# A nanobody's interface with the AseR repressor

AseR is a bacterial transcriptional repressor of the helix-turn-helix type. The site considered here spanned helices and adjoining loops, where arginines and glutamates lay among nonpolar side chains. The binder was a nanobody (VHH) of 115 residues.

Target sequence: MGDTEKLARIFKALSVETRVRMIELLKRRPFCVNALARALEITPAAVSQHLRVLRGADIVKADKQGYYVHYQVKEETLADWNRTAKSLLEMNE

Starting nanobody: QLQLVESGGGLVQAGGSMRLSCAASRNIIDYIMGWHRQAPGKQRELVAKILDSVTFYADSVKGRFTISRDNTKNTVYLQMNSLKVEDTAVYYCAASDFSSDEIYWGQGTQVTVSS

Structure prediction before any mutation:
Amino acid sequence: MGDTEKLARIFKALSVETRVRMIELLKRRPFCVNALARALEITPAAVSQHLRVLRGADIVKADKQGYYVHYQVKEETLADWNRTAKSLLEMNE
Amino acid sequence: QLQLVESGGGLVQAGGSMRLSCAASRNIIDYIMGWHRQAPGKQRELVAKILDSVTFYADSVKGRFTISRDNTKNTVYLQMNSLKVEDTAVYYCAASDFSSDEIYWGQGTQVTVSS
């Protein structure tokens, strides 16, 4: 996948403020759906829809811990997104 | 038990500014911190909340109020600008962890906005 195509997919995943807010929270600790809903003041159904988009972009992972599923950011994907954005947005290339 | 003490309320003229503080008895880093208010004869309503750097504001206060926190002082702030008579209420600090429905409340501080 070329850098421009990859960057477009990154920005599509992050094109909604709510998903950007979710990433900021998920960078610090895992959350279940209900906890994200409470923090963001949206419904659990809305959180699940946004998580589906983020999982499709490979930026979050699900981990079943007993009864509940917890979501967290994938650190390797986040680092890769950072490199891709820096490579394409820098003016001195 | 987490204890919350609000301060900074008082009388202010419409159009004025005021900052409320909420001191917590322990570390608040893993709590959703917030401000609620209750005007006479009305139900208590959410004004703002914050977890990490992520904030939420009620529509009636967006652009005028700012919630912030200082984890080193275990303190949450509500900066209120462009105050209206409708903002007159008792303001309560609230804290909850993000895994439960339990909410800890302060005793409240009166804010009165005169025209």
């Amino acid at each position: 996948m070329g850098d421009t195509e990859k960057l477009a997919r990154i920005f599509k995943a992050l094109s909604v403020e709510t998903r950007v807010r979710m990433i900021e929270l998920l960078k610090r600790r895992p959350f279940c759906v209900n906890a994200l809903a409470r923090a963001l003041e949206i419904t659990p159904a809305a959180v699940s829809q946004h998580l589906r988009v983020l999982r499709g972009a490979d930026i979050v992972k699900a981990d079943k811990q007993g009864y509940y599923v917890h979501y967290q950011v994938k650190e390797e994907t986040l680092a890769d997104w950072n490199r891709t954005a820096k490579s394409l947005l820098e003016m001195n290339e | 038990q987490l204890q919350l003490v609000e301060s900074g309320g008082g009388l202010v003229q419409a159009g004025g500014s005021m900052r409320l503080s909420c001191a917590a008895s322990r570390n608040i880093i893993d709590y959703i911190m917030g401000w609620h208010r209750q005007a006479p004869g009305k139900q208590r309503e959410l004004v703002a909340k914050i977890l990490d750097s992520v904030t939420f504001y009620a529509d009636s206060v967006k652009g005028r109020f700012t919630i912030s926190r200082d984890n080193t002082k275990n303190t949450v702030y509500l900066q209120m600008n462009s105050l209206k008579v409708e903002d007159t209420a008792v303001y309560y600090c609230a804290a909850s962890d993000f895994s439960s429905d339990e909410i800890y409340w302060g005793q409240g501080t009166q804010v009165t906005v005169s025209s």

Residues are numbered sequentially along each chain, not by an antibody scheme. Every structure and outcome here came from computation, not from an experiment.

In the starting model, all three of the binder's variable loops (CDR1, CDR2 and CDR3) touched the target, as did its framework residue Leu46. Each design was made from the running best, meaning the highest-ranked sequence up to that point, and was compared with it.

## CDR2 and the surroundings of the target's Arg38

With F56V included, the binder was predicted to outbind the starting design. The binder's Phe56, in CDR2, had rested against the target's Glu41. Valine kept that contact and also reached the target's Leu40, while the binder's Lys49 stopped packing against Glu41 but retained its salt bridge there. A compact, branched side chain may have fitted beside the leucine more easily than a flat ring. This design became the running best.

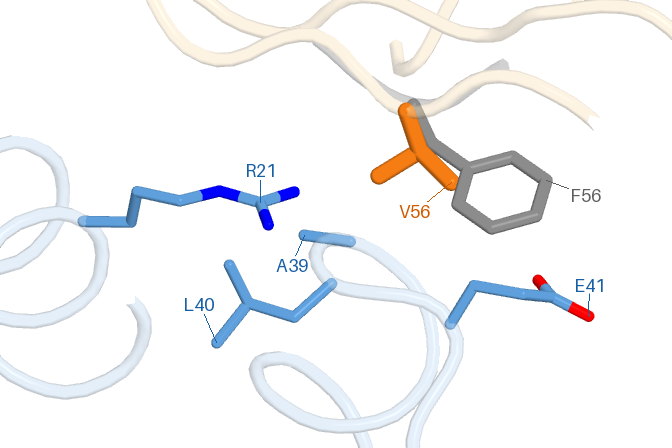
F56V, with the old side chain in gray, the new one in orange, and the target's Arg21, Ala39, Leu40 and Glu41 in blue. Each close-up shows one of several predicted models, with close polar atoms joined by dashes; the description keeps to bonds found in a majority of the models.

For V54D, the prediction against the running best came out far worse. The binder's Val54, also in CDR2, had lain against the target's Arg21 and Leu25. The variant could not be placed reliably, so its contacts were unknown. Aspartate might seem a natural partner for arginine, but burying a charge beside leucine is costly, and the position probably called for a nonpolar group of the right shape. Valine stayed.

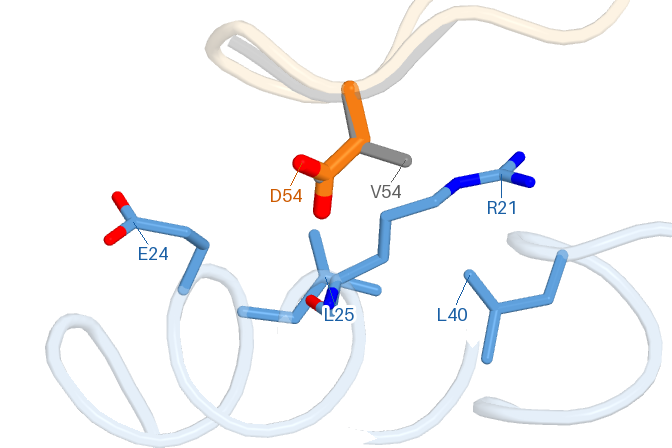
V54D laid onto the earlier design's pose, with the target's Arg21, Glu24, Leu25 and Leu40.

As for D101R, the binder was expected to bind about as well as before. In the running best, Asp101 of CDR3 formed a salt bridge with the target's Arg38, and the substitution put a positive charge near that same arginine. Trading attraction for repulsion should ordinarily hurt, so this salt bridge perhaps contributed little. The substitution was not carried forward.

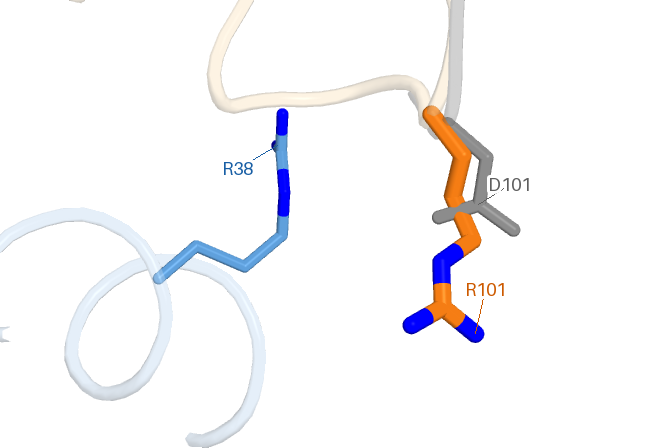
D101R beside the target's Arg38.

The complex bearing S53G was predicted to be far looser than that of the running best. The binder's Ser53, in CDR2, had only grazed the target's Glu24, and the glycine variant had no dependable placement. So faint a contact did not explain the loss. Glycine allows the backbone more freedom, which may have unsettled the loop. Serine was retained.

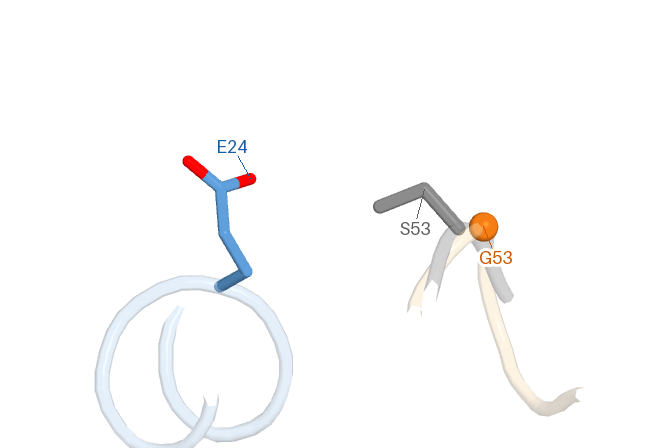
S53G beside the target's Glu24.

K49Y, compared with the running best, was predicted to reduce affinity sharply. The binder's Lys49, in CDR2, had donated a hydrogen bond to the backbone of the target's Arg38 and formed a salt bridge with its Glu41. No convincing complex emerged with tyrosine, which lacks both the charge and the flexible reach of lysine and presumably could not serve the same partners. The design was set aside.

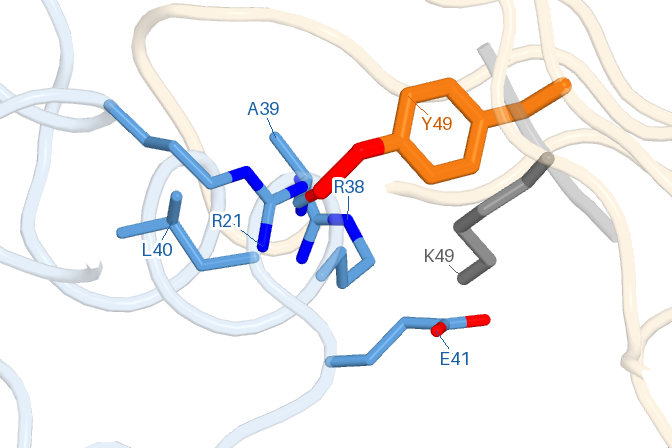
K49Y among the target's Arg21, Arg38, Ala39, Leu40 and Glu41.

With V54Y included, the binder was predicted to fall far short of the running best. The model gave no trustworthy arrangement in which to see what replaced valine's contacts with the target's Arg21 and Leu25. A long ring with a polar tip plausibly fitted badly where a short, branched group had sat. Valine again stayed.

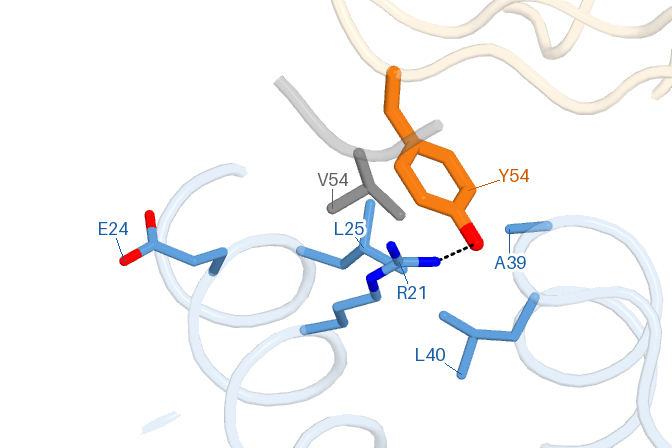
V54Y with the target's Arg21, Glu24, Leu25, Ala39 and Leu40.

## The loops around the target's Leu25, Arg29 and Phe31

For F98V, the computed comparison with the running best came out better. The binder's Phe98, in CDR3, had leaned on the target's Arg29, Phe31 and Ala35 and made a backbone hydrogen bond to its Arg38. Valine kept only the Phe31 contact, but other binder residues gained: Ile29 made a backbone hydrogen bond to the target's Arg29, Asp52 met its Leu25, and Ser96 hydrogen-bonded to its Arg38. Removing the ring may have let the surrounding loops settle more favorably. F98V joined F56V in the running best.

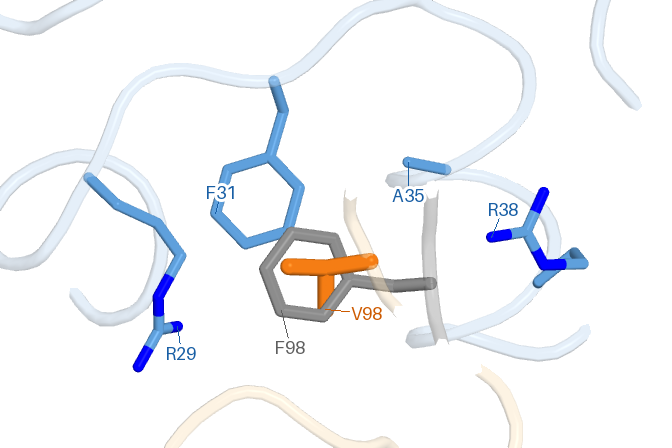
F98V with the target's Arg29, Phe31, Ala35 and Arg38.

As for V54W, the binder ended up with weaker predicted binding. Tryptophan still touched the target's Arg21 but exchanged Leu25 for Leu40. The binder's Leu51 and Asp52 also lost Leu25, and its Leu46 left the target's Glu41. New CDR3 contacts, including a backbone-to-backbone hydrogen bond from Val98 to the target's Cys32, did not compensate. The bulky ring probably displaced CDR2, though size alone did not explain why tyrosine had fared worse still. The design was dropped.

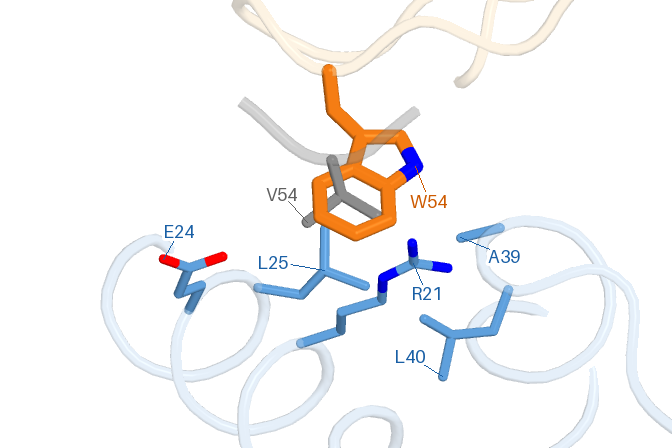
V54W with the target's Arg21, Glu24, Leu25, Ala39 and Leu40.

The complex formed with L51W was modelled as much looser than that of the running best. The binder's Leu51, in CDR2, had nestled against the target's Leu25 and Phe31, and the variant found no reliable position. Tryptophan is also hydrophobic, so the likely difficulty was its size and shape on a patch that leucine already covered. Leucine was kept.

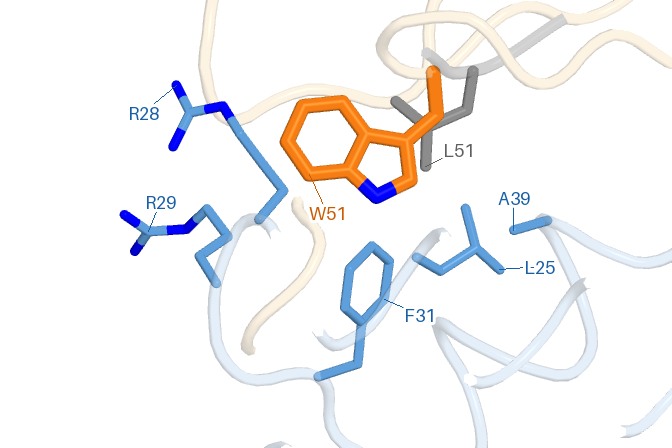
L51W among the target's Leu25, Arg28, Arg29, Phe31 and Ala39.

I29E, compared with the running best, was predicted to preserve affinity. The binder's Ile29, in CDR1, had made a backbone hydrogen bond to the target's Arg29, whereas glutamate merely brushed that residue. No salt bridge formed, a reminder that opposite charges need suitable geometry to pair. The position seemed tolerant, and the running best was unchanged.

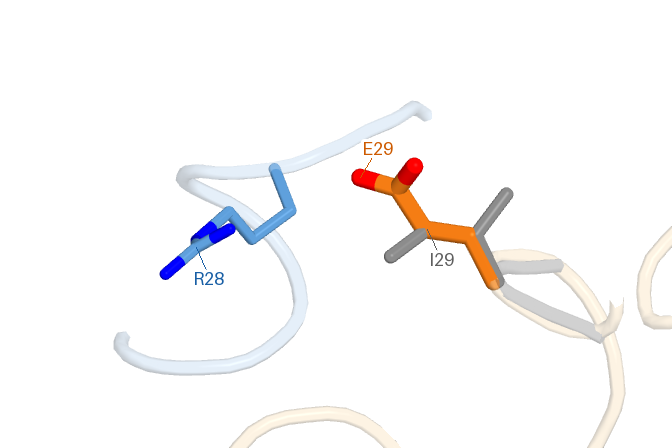
I29E with the target's Arg28.

## Contacts with the target's Arg38, Glu41 and Arg21

With S96D and D101G included together, the binder was predicted to outbind the running best. In CDR3, Ser96 had hydrogen-bonded to the target's Arg38, and Asp96 now lay against that arginine and formed a salt bridge with it. Gly101 gave up the old Asp101 salt bridge and scarcely reached Arg38. Elsewhere, a backbone hydrogen bond to Arg38 passed from the binder's Ser100 to its Val98, and its Asp52 lost contact with the target's Leu25.

In effect, the negative charge moved along the loop, perhaps to a better place for meeting the arginine. Neither substitution was tried alone, so neither could take the credit. Both were carried forward.

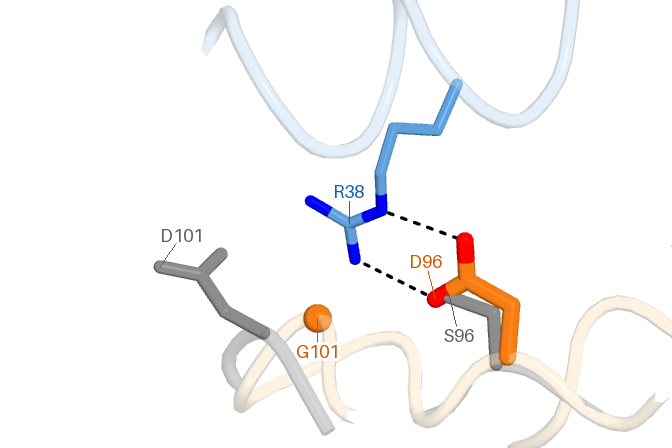
S96D and D101G around the target's Arg38.

For K49D with V54A, the prediction against the running best was far worse, and no credible complex was obtained. Aspartate reversed the charge of the binder's Lys49, which had engaged the target's Glu41 and Arg38 backbone. Alanine shortened the side chain that had covered the target's Arg21 and Leu25. Repulsion from Glu41, lost packing or both could have been responsible. Neither substitution was kept.

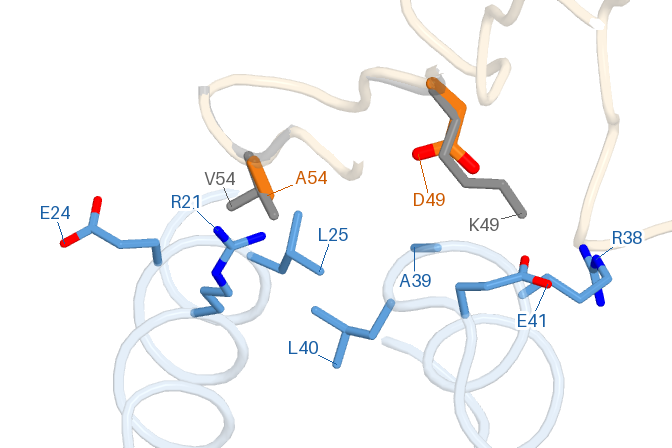
K49D and V54A laid onto the earlier design's pose, with target residues including Arg21, Leu25, Arg38 and Glu41.

As for V54W, now made in the running best that carried Asp96 and Gly101, predicted binding ended up far weaker. Where valine had touched the target's Arg21 and Leu25, tryptophan touched only Arg21. The binder's Leu51 again lost the target's Leu25, Leu46 lost Glu41, and Ile32 lost Arg38. CDR3 gained contacts with the target's Arg29, Cys32 and His70, suggesting that the binder had shifted to accommodate the ring at the expense of its existing fit. Valine remained.

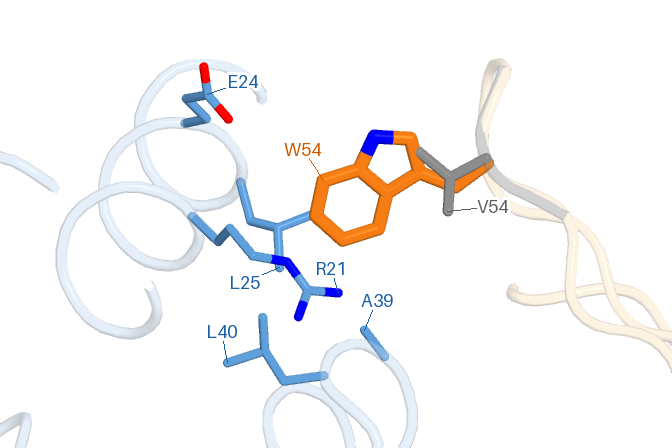
V54W with the old binder laid onto the new pose, showing the target's Arg21, Glu24, Leu25, Ala39 and Leu40.

## Polar side chains of CDR1 and CDR2

The complex bearing D52E was predicted to be about as tight as that of the running best. The binder's Asp52, in CDR2, had rested on the target's Arg28 and formed a salt bridge with its Arg29. Glutamate lost the bridge but kept Arg28 and reached the target's Leu25. The binder's Lys49 and Leu51 also gained contact with the target's Ala39, and Lys49 packed against Glu41. The added packing may have offset the lost bridge. Aspartate stayed.

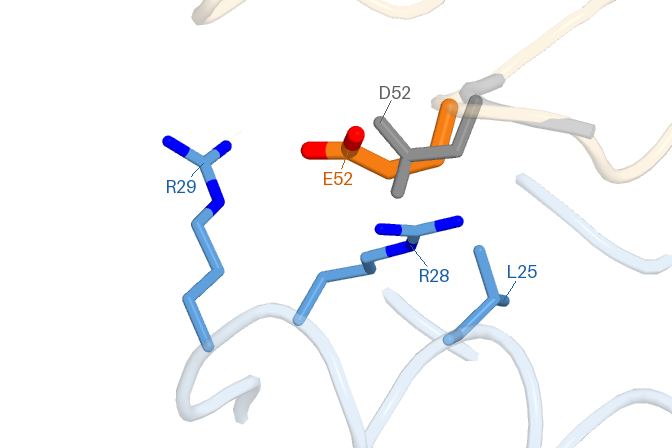
D52E with the target's Leu25, Arg28 and Arg29.

D52G, compared with the running best, was predicted to reduce affinity. Glycine hardly reached the target's Arg28 and could not form a salt bridge with its Arg29, and the binder's Ile29 lost its backbone hydrogen bond to Arg29 too. Read alongside D52E, this suggested that a side chain able to lie against Arg28, perhaps helped by a negative charge, mattered more than the particular salt bridge. The design was not adopted.

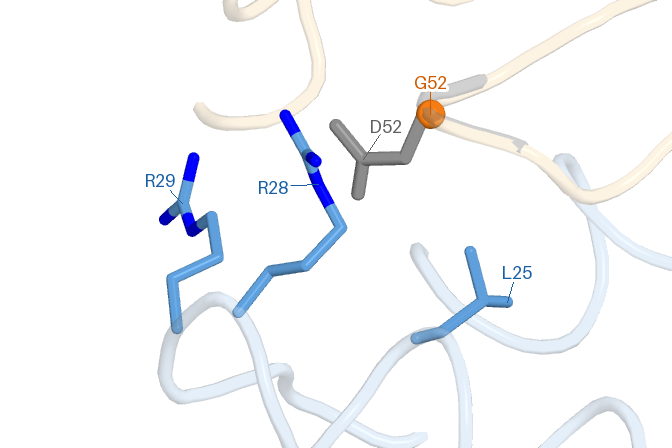
D52G with the target's Leu25, Arg28 and Arg29.

With D30E included, the binder was expected to track the running best closely. Its Asp30, in CDR1, had formed a salt bridge with the target's Arg29, and glutamate did the same. The flexible arginine could apparently accommodate either length of acid. The running best did not change.

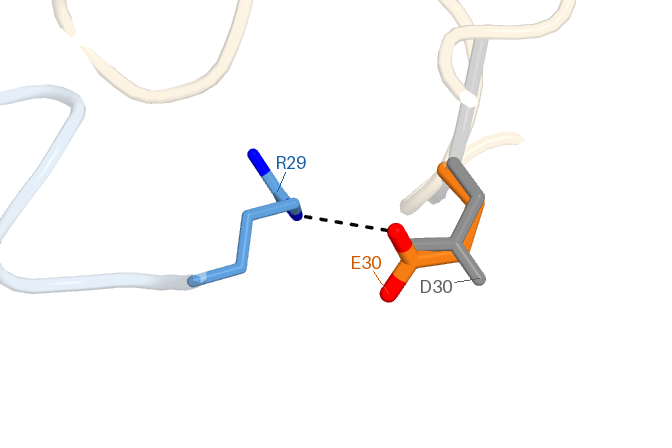
D30E beside the target's Arg29.

For S53Q, the computed result was roughly equivalent to the running best. Glutamine, like serine, made only glancing contact from CDR2 to the target's Glu24. Tolerance of a larger side chain supported the idea that the trouble with S53G lay in the loop's backbone rather than in a lost contact. Serine stayed.

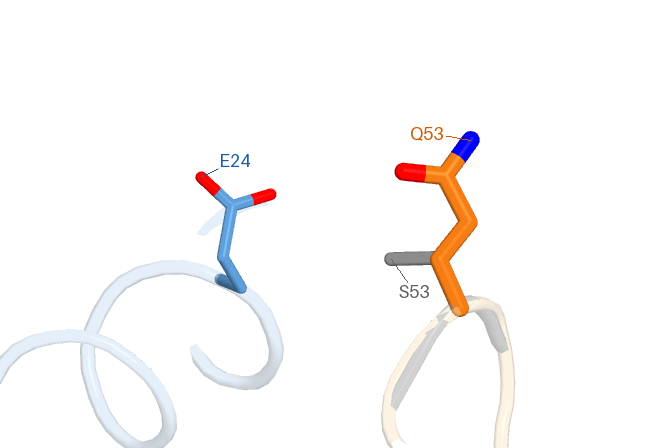
S53Q beside the target's Glu24.

## The interface as a whole

The best design overall carried F56V, S96D, F98V and D101G. It was predicted to bind far better than the starting design, and its interface was modelled with confidence.

Final nanobody: QLQLVESGGGLVQAGGSMRLSCAASRNIIDYIMGWHRQAPGKQRELVAKILDSVTVYADSVKGRFTISRDNTKNTVYLQMNSLKVEDTAVYYCAADDVSSGEIYWGQGTQVTVSS

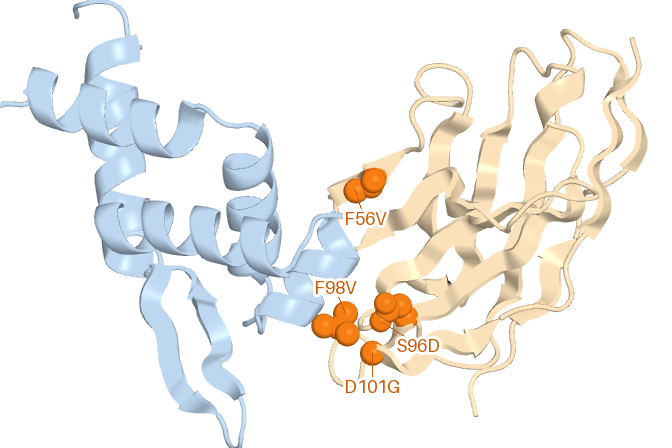
The whole final complex, with the target in pale blue, the binder in pale orange, and the side chains that differ from the start as orange spheres.

The predictions favored modestly sized aliphatic side chains on the target's nonpolar patches. On the binder, these were Leu51 against the target's Leu25 and Phe31, Val54 against its Arg21 and Leu25, Val56 against its Leu40 and Glu41, and Val98 against its Phe31. At each of these positions, the aromatic residues examined ranked lower.

Around that packing, the predictions favored complementary charges. The binder's Lys49 met the target's Glu41, and acids at binder positions 30 and 52 faced the target's Arg29 and Arg28, with aspartate and glutamate serving about equally. The target's Arg38 was best met by the binder's Asp96, examined only together with Gly101, and by backbone hydrogen bonds from CDR3.

The changes to avoid in the binder, by these predictions, were large rings at the aliphatic positions, an acid at position 54, loss of Lys49, and glycine at position 52 or 53. What they favored overall was compact nonpolar packing bordered by well-placed charges.